The target, an antibiotic biosynthesis monooxygenase from an Acetobacteraceae bacterium: MAAKAKVTQTSAQRAHKAENKGKDAPKSLYAVITALPGHEAEVSKLLDGMAKNVRAEKGCVRYEIYTLASDPKVFHVEESYKNDKAFQAHVSQEYGKKFNEAIKPIVKDGAAEVVFLTNQK

The starting binder, a nanobody (VHH) of 126 residues: EVQLVESGGGLVQPGGSLRLSCAASGRFFKIMLMAWFRQAPGQEREFVAGILLARIWFLYADSVRGRFTNSRDNSKNTLYLQMNSLRAEDTAVYYCAASDEAFDLDNPGSVPEQYWGQGTLVTVSS

Backbone model:
Amino acid sequence: MAAKAKVTQTSAQRAHKAENKGKDAPKSLYAVITALPGHEAEVSKLLDGMAKNVRAEKGCVRYEIYTLASDPKVFHVEESYKNDKAFQAHVSQEYGKKFNEAIKPIVKDGAAEVVFLTNQK
Amino acid sequence: EVQLVESGGGLVQPGGSLRLSCAASGRFFKIMLMAWFRQAPGQEREFVAGILLARIWFLYADSVRGRFTNSRDNSKNTLYLQMNSLRAEDTAVYYCAASDEAFDLDNPGSVPEQYWGQGTLVTVSS
């Protein structure tokens, strides 16, 4: 049996967590999807379809698609959901799973990179 | 019920590379998240990199973004961490962790179901 160890976060991490960890607080993030060369238009089209589905979710506050001004292969998707429950519902959608399978062969690392955000006062 | 076994640690020179593996077995079907954490001597354990399995989303700590890359082998329930451009400050014991809830990077300890491997030592020394 592998040894188990409890994760202990730093004091700064705990303080930051306390400020941002309300289940009623909005869940904000951005996703970075880098199309492999020659696949930019296909990724864009798939994202357009994904956006239609995500924007129809009751809990979706924001779903906006950009590319880097310096590199149109790099897509940024800015997302916000009303609360943690809305985010969990979003993550569970079948169209999201289908989207992820479709981009896997045409994007860097076969996946999106996601960064969670904390709202500033 | 879920067991995680890390491997691939070792001694490497600064600027070098290593690839860590975390093999998962047991009742893995409920797992929503796998992640790598590391702990250097005298430091608290810190998040390094992770994957949200339902969406195959990769997440990275700022200190490793661009140098470390997650990947997975779905057929083997194995998470890999490719570590490039290693630095002395990357020296730590690296732990694989899994959870049955979708991930909050700032609070992995609050997730009700967490599983941990035994750790694998990475030493970056000139």
């Amino acid at each position: 049996m592998a040894a188990k160890a409890k994760v202990t976060q730093t004091s700064a991490q705990r303080a930051h967590k306390a400020e941002n960890k309300g289940k009623d607080a909005p869940k904000s993030l951005y996703a970075v999807i880098t199309a492999l060369p020659g696949h930019e238009a296909e990724v864009s089209k798939l994202l357009d379809g994904m956006a239609k589905n995500v924007r129809a979710e009751k809990g979706c506050v924001r779903y906006e698609i950009y590319t880097l001004a310096s590199d149109p292969k790099v897509f940024h998707v800015e997302e916000s959901y009303k609360n943690d429950k809305a985010f969990q519902a979003h993550v569970s959608q079948e169209y999201g799973k289908k989207f992820n399978e479709a981009i896997k062969p045409i994007v860097k690392d076969g996946a999106a990179e996601v960064v969670f955000l904390t709202n500033q006062k | 019920e879920v067991q995680l076994v890390e491997s691939g640690g070792g001694l490497v020179q600064p600027g070098g590379s290593l690839r860590l593996s975390c093999a998962a077995s047991g009742r893995f079907f409920k797992i929503m998240l796998m992640a790598w954490f590391r702990q250097a001597p005298g430091q608290e354990r810190e998040f390094v990199a992770g994957i949200l399995l339902a969406r195959i989303w990769f997440l990275y700590a700022d200190s490793v973004r661009g140098r470390f890359t997650n990947s997975r082998d779905n057929s083997k329930n194995t998470l890999y961490l490719q570590m490039n451009s290693l630095r002395a400050e990357d020296t730590a014991v690296y732990y694989c962790a899994a959870s049955d809830e979708a991930f909050d990077l700032d609070n992995p300890g609050s997730v009700p179901e967490q599983y941990w491997g035994q750790g694998t030592l990475v030493t970056v020394s000139s």

The site spanned helices (including Phe87, Val91, Asn100 and Lys104), strands (Lys27, Leu29 and Glu113 to Phe116) and neighbouring loops of the target. Residues are numbered sequentially along each chain, without an antibody scheme. All structures were computed models, and all binding outcomes were predictions drawn from them, not measurements.

The first design made two substitutions in CDR2, R55Q and W57V. The starting binder could not be placed reliably on the target, so neither old residue had assignable contacts. In silico, the variant's affinity declined relative to the start. Its placement was also uncertain, leaving no structural explanation, and the starting sequence was kept.

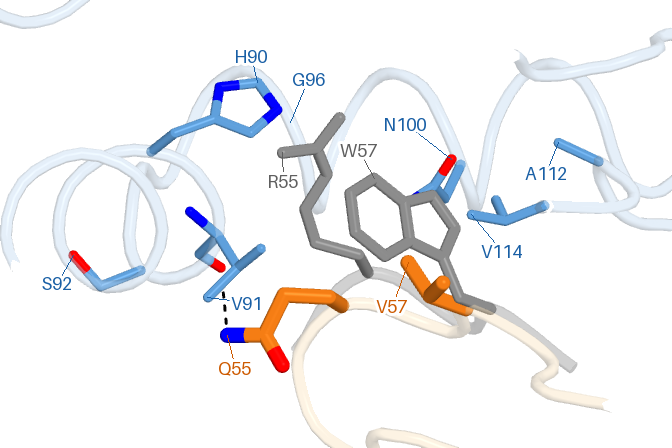
R55Q and W57V near target His90, Val91, Asn100 and Val114, with old side chains in gray, new ones in orange and target residues in blue. Each close-up shows one of several predicted models, with close polar atoms joined by dashes; some don't hold up in repeat predictions, and the text doesn't count them.

The second design put A102L and D106L into CDR3, again with no known contacts for the old residues. The predicted verdict was a gain, and this became the best design so far. The binder now had a credible pose, in which Leu102 rested against target Phe87 and Gln88, while Leu106 made no consistent contact. Leucine offers an aromatic ring more nonpolar surface than alanine does, which may have helped, but the credit belonged to the pair.

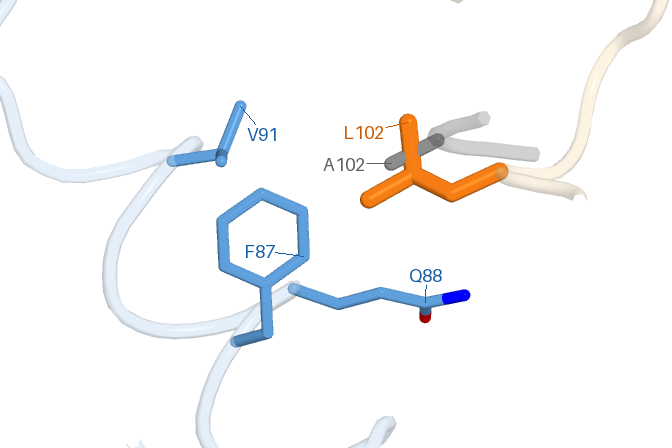
A102L beside target Phe87, Gln88 and Val91, with the old binder laid onto the new pose.

Next came L59T in CDR2 and P108L in CDR3. Binder Leu59 had lain against target Val114 and Phe116, whereas Pro108 had no regular partner. Grafting these onto the best design so far loosened its modelled grip, and they were dropped. The pose shifted, and Thr59 formed a hydrogen bond to the backbone of target Val114 in place of the earlier packing; Leu108 found no partner. A polar bond was probably poor compensation for covering two hydrophobic side chains.

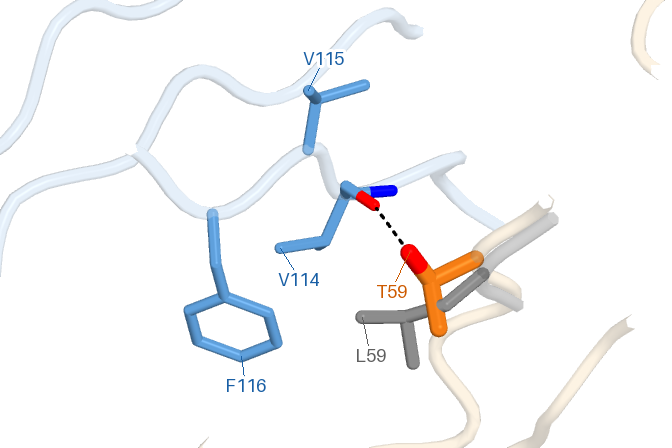
L59T beside target Val114, Val115 and Phe116.

The fourth design combined F58L in CDR2 with V111E in CDR3. Binder Phe58 had touched target Ala111 and formed backbone-to-backbone hydrogen bonds with Ala112 and Val114, while the binder's own Val111 had no stable contact. The pair appeared beneficial to predicted binding and was carried forward. Leu58 kept the same contacts, and binder Glu111 stayed unengaged. As the pose adjusted, binder Trp57 reached target Leu29, and Leu59 came off target Val114. Backbone bonds need no aromatic ring, so a smaller side chain may have let the loop settle differently, although neither substitution was tested alone.

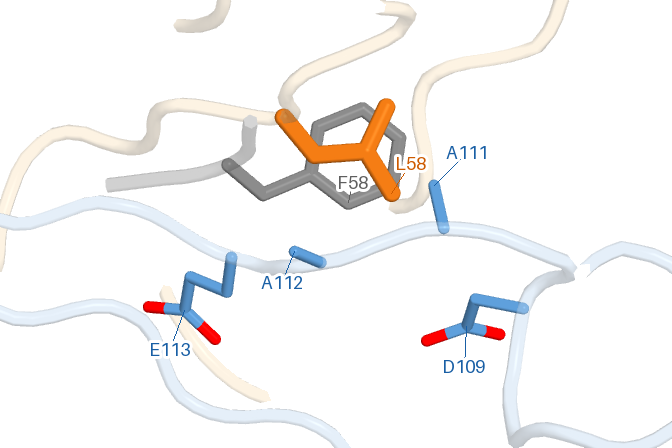
F58L beside target Asp109, Ala111, Ala112 and Glu113.

The fifth design introduced K30D in CDR1 and S110T in CDR3, where neither old residue had a lasting contact. For this variant, the modelled interface bound about the same, and the pair was not kept. The pose moved, but neither new residue engaged the target, which probably explained why even a charge reversal mattered so little.

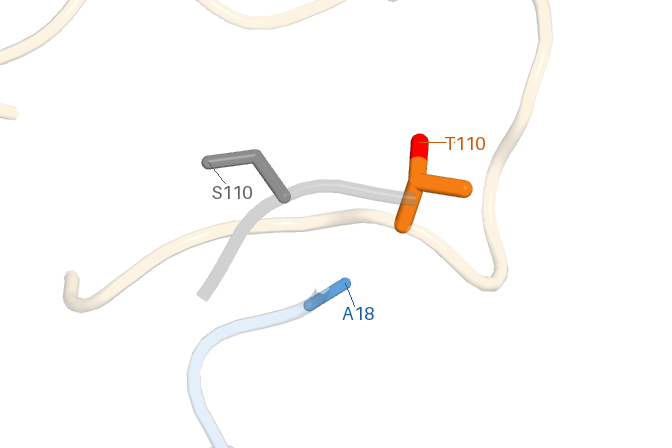
S110T near target Ala18, with the old binder laid onto the new pose.

The sixth design paired R55W with S110T. Binder Arg55 had hydrogen-bonded to target His90, packed against Val91 and Gly96, and bonded through its backbone to Asn100; Ser110 had been unengaged. Computed affinity fell relative to the best design so far, which stayed in place. Trp55 covered target Met50, His90, Val91 and Gly96 and hydrogen-bonded to the Val91 backbone, while Thr110 only grazed target Val7. The bonds to His90 and Asn100 were gone, however, and the shifted pose cost binder Leu106 a contact it had by then acquired with target Phe116. Those losses may have outweighed the added packing.

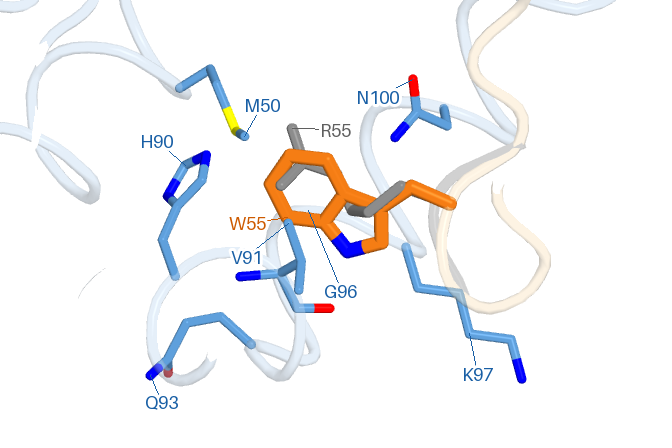
R55W among target Met50, His90, Val91, Gly96 and Asn100.

The seventh design combined R55W with its CDR2 neighbour I56E. Arg55 had the contacts just described, and Ile56 had only brushed target Asn100, Ala111 and Ala112. The prediction came back as a gain, and both substitutions were carried forward. In an adjusted pose, Glu56 formed a salt bridge with target Lys104. Trp55 lay against target Met50, His90, Val91, Gly96, Lys97 and Asn100, again bonding to the Val91 backbone. Since tryptophan had fared worse with a different partner, the likely difference was Glu56, which replaced a marginal nonpolar contact with a charge pair and perhaps helped seat the ring.

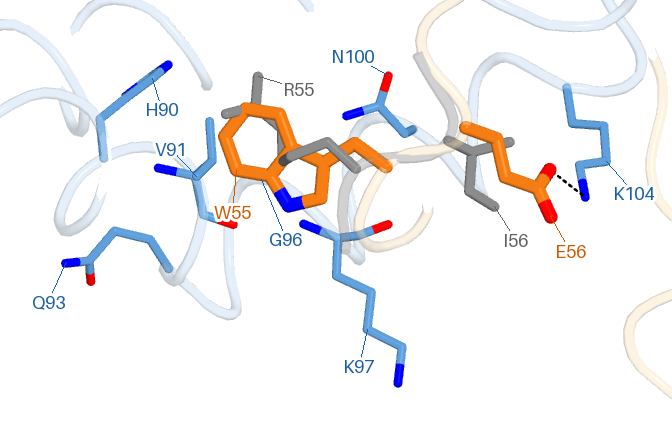
R55W and I56E beside target His90, Val91, Lys97, Asn100 and Lys104.

W57F and L58R followed, further along CDR2. Binder Trp57 had spanned target Leu29, Phe87, Val91 and Val114, and Leu58 had touched Ala111 while making its backbone bonds. Adding the pair to the best design so far weakened its predicted hold, and it was set aside. Phe57 reached only target Ala112 and Val114. Arg58 kept the backbone bonds but exchanged the Ala111 packing for a hydrogen bond to the target's Asp109 backbone. In the altered pose, binder Phe103 gained target Lys27 and Asp84, while Trp55 lost Lys97 and Leu102 lost Val91. The smaller ring plausibly failed to fill the hydrophobic patch, though arginine may have shared the blame.

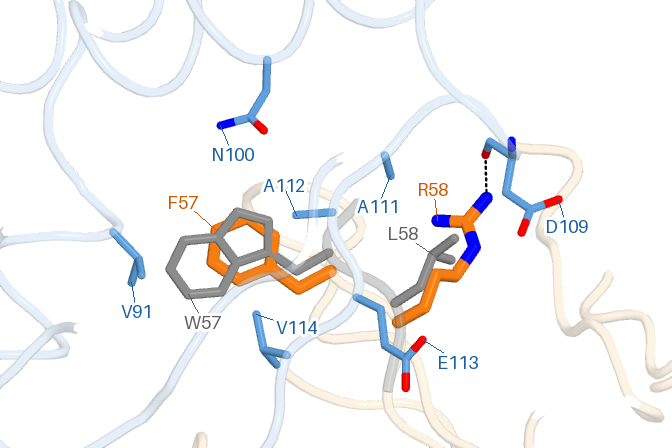
W57F and L58R beside target Val91, Asp109, Ala111, Ala112 and Val114.

The ninth design carried W55P and, in CDR3, N107I. Trp55 had spread across the target's helical surface, whereas Asn107 had only skimmed target Gly22 and Lys23. The pair appeared detrimental to modelled binding and was dropped. Pro55 retained only target Val91, and Ile107 had no steady partner. The pose also changed, parting binder Arg65 from its packing with target Glu113 and Leu102 from target Phe87. Proline lacks both the broad surface and the hydrogen-bond donor of tryptophan, making it the likelier cause.

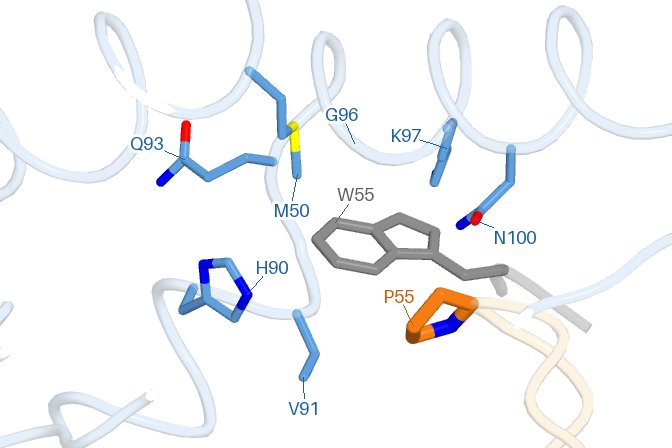
W55P among target Met50, His90, Val91, Gly96, Lys97 and Asn100.

The tenth design made F103S and Y115R in CDR3. Binder Phe103 had leaned on target Phe116, and Tyr115 had no persistent contact. For this variant, the interface was predicted to bind much as before, so the best design so far stood. Neither new residue engaged the target, and Leu102 slipped off target Val91 as the pose moved. The Phe103 contact seemed dispensable, perhaps because other binder residues, such as Leu59, also covered Phe116.

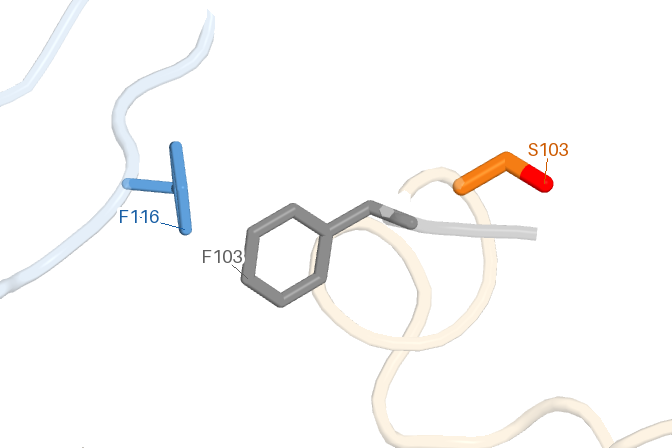
F103S beside target Phe116.

D104Q and S110G came next, also in CDR3. Binder Asp104 had lightly touched target Lys17, and Ser110 had no fixed partner. In silico, affinity was on par with the best design so far, and neither substitution was kept. Neither Gln104 nor Gly110 made a stable contact, and a pose shift again separated Leu102 from target Val91. These side chains apparently contributed little directly.

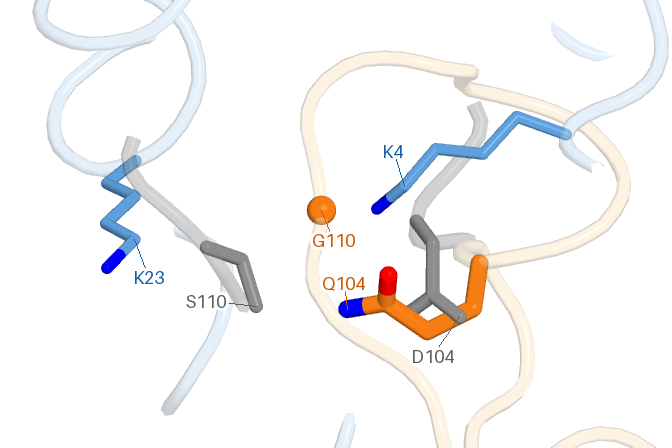
D104Q and S110G near target Lys4 and Lys23.

The twelfth design combined L59D with P108A. Binder Leu59 had packed against target Phe116, while Pro108 was still unengaged. The computed verdict was a large loss, and the pair was discarded. The variant could no longer be placed with confidence, so no new contacts could be read. Burying a carboxylate against a nonpolar ring is costly, and both polar replacements of Leu59 had now fared worse. That suggested a need for a hydrophobic side chain there, although Pro108 had changed both times too.

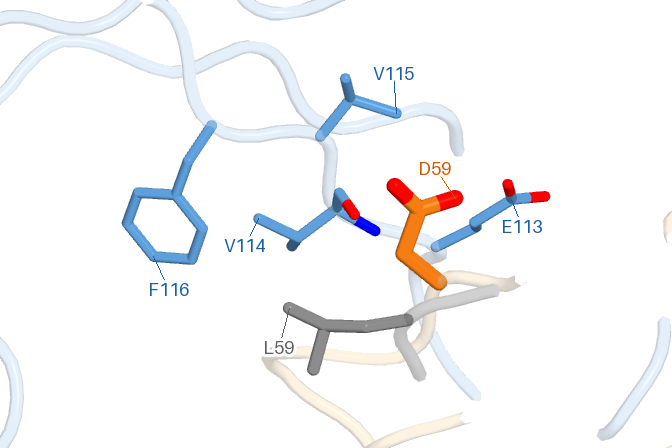
L59D beside target Glu113 to Phe116, with the variant laid onto the earlier design's pose.

P108T was then made alone, at a proline without a regular target contact. Grafting it onto the best design so far left the predicted grip essentially unchanged, and it was not retained. Thr108 made no steady contact either. With a shift in pose, binder Leu102 traded target Val91 for Phe116, and Asn107 met target Lys17. Tolerance at position 108 strengthened the inference that replacing Leu59 had driven the earlier losses.

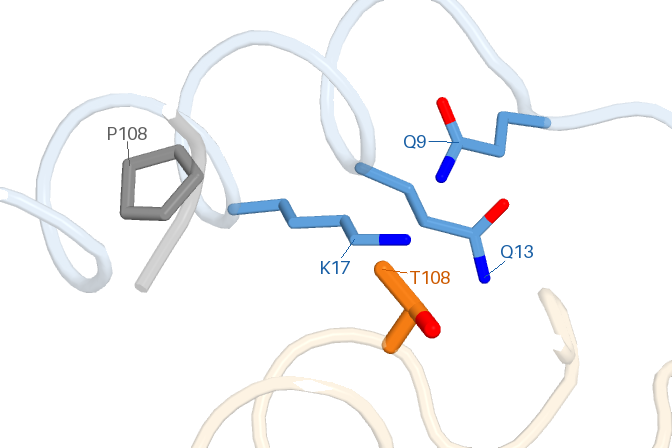
P108T near target Gln9, Gln13 and Lys17, with the old binder laid onto the new pose.

The fourteenth design isolated N107I, at the asparagine that skimmed target Gly22 and Lys23. It appeared inconsequential for predicted binding and was left out. Ile107 found no lasting partner, and the pose moved Leu102 off target Val91. This result pointed to W55P as the source of the ninth design's decline.

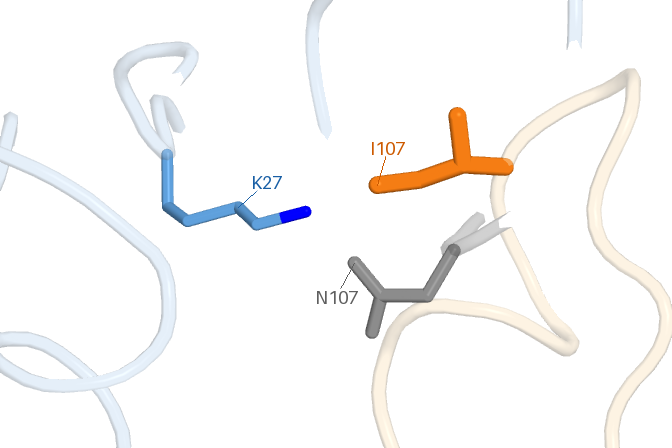
N107I near target Lys27, with the old binder laid onto the new pose.

The next design made D104G alone, removing the binder aspartate that grazed target Lys17. For this variant, the modelled interface bound better, and it became the best design so far. Gly104 itself had no steady contact, but the pose changed around it. Binder Leu102 left target Phe87 and Val91 for Phe116, while Leu106 took up Phe87 and hydrogen-bonded through its backbone to target Lys27. Glutamine here, alongside S110G, had removed the same charge without benefit, so glycine's small size or backbone freedom was the more likely explanation.

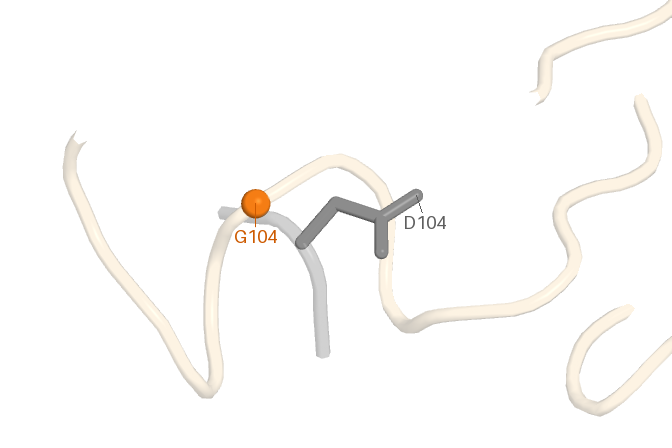
D104G in the binder, with no target residue close enough to be drawn.

L52K changed a CDR2 leucine that had rested on target Phe116. Computed affinity declined sharply relative to the best design so far, and the substitution was rejected. Lys52 still touched Phe116, but in the shifted pose binder Trp57 lost target Leu29, Leu102 lost Phe116 and Leu106 lost Phe87. A charge within this hydrophobic cluster probably disturbed the packing of both CDR2 and CDR3.

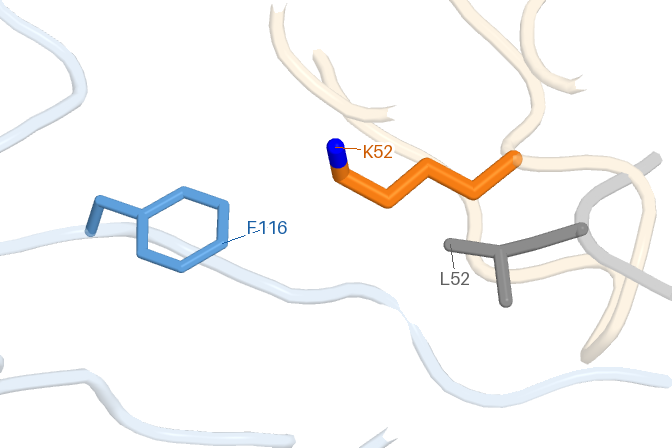
L52K beside target Phe116.

The best design overall was the fifteenth, carrying R55W, I56E, F58L, A102L, D104G, D106L and V111E. It was predicted to bind far better than the start, with a confidently modelled interface.

Its sequence: EVQLVESGGGLVQPGGSLRLSCAASGRFFKIMLMAWFRQAPGQEREFVAGILLAWEWLLYADSVRGRFTNSRDNSKNTLYLQMNSLRAEDTAVYYCAASDELFGLLNPGSEPEQYWGQGTLVTVSS

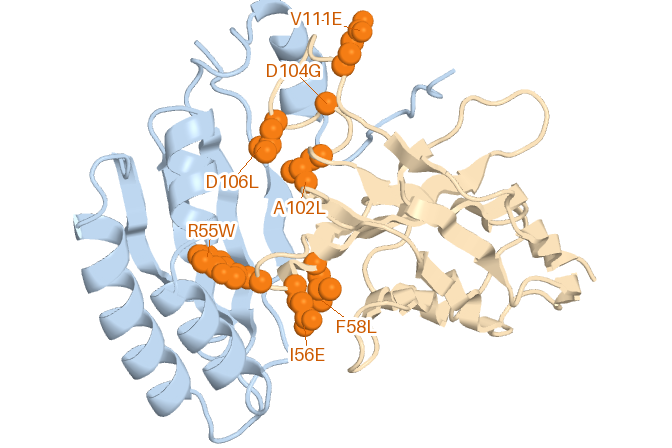
The final complex, with the target in pale blue, the binder in pale orange and side chains that differ from the start as orange spheres.

Taken together, the predictions favored a hydrophobic cluster around target Phe116, supplied by binder leucines 52, 59, 102, 105 and 106, with Leu106 and Met32 also covering target Phe87. In CDR2 they favored a large aromatic at 55 against the helical surface, together with an acid at 56 facing target Lys104. They also favored tryptophan at 57 across target Leu29, Phe87, Val91 and Val114, and leucine at 58, whose backbone paired with target Ala112 and Val114. Framework Tyr60 and Arg65 met target Glu113, the arginine through a salt bridge. In CDR3, glycine at 104 seemed to help its neighbours settle, and Asn107 ended up hydrogen-bonded to target Lys23, Lys27 and Asp84, though it was not varied in that pose. The models argued most strongly against charge beside target Phe116, at binder position 52 and probably 59, and, with less certainty, against a polar residue at 59 or smaller side chains in place of Trp55 and Trp57.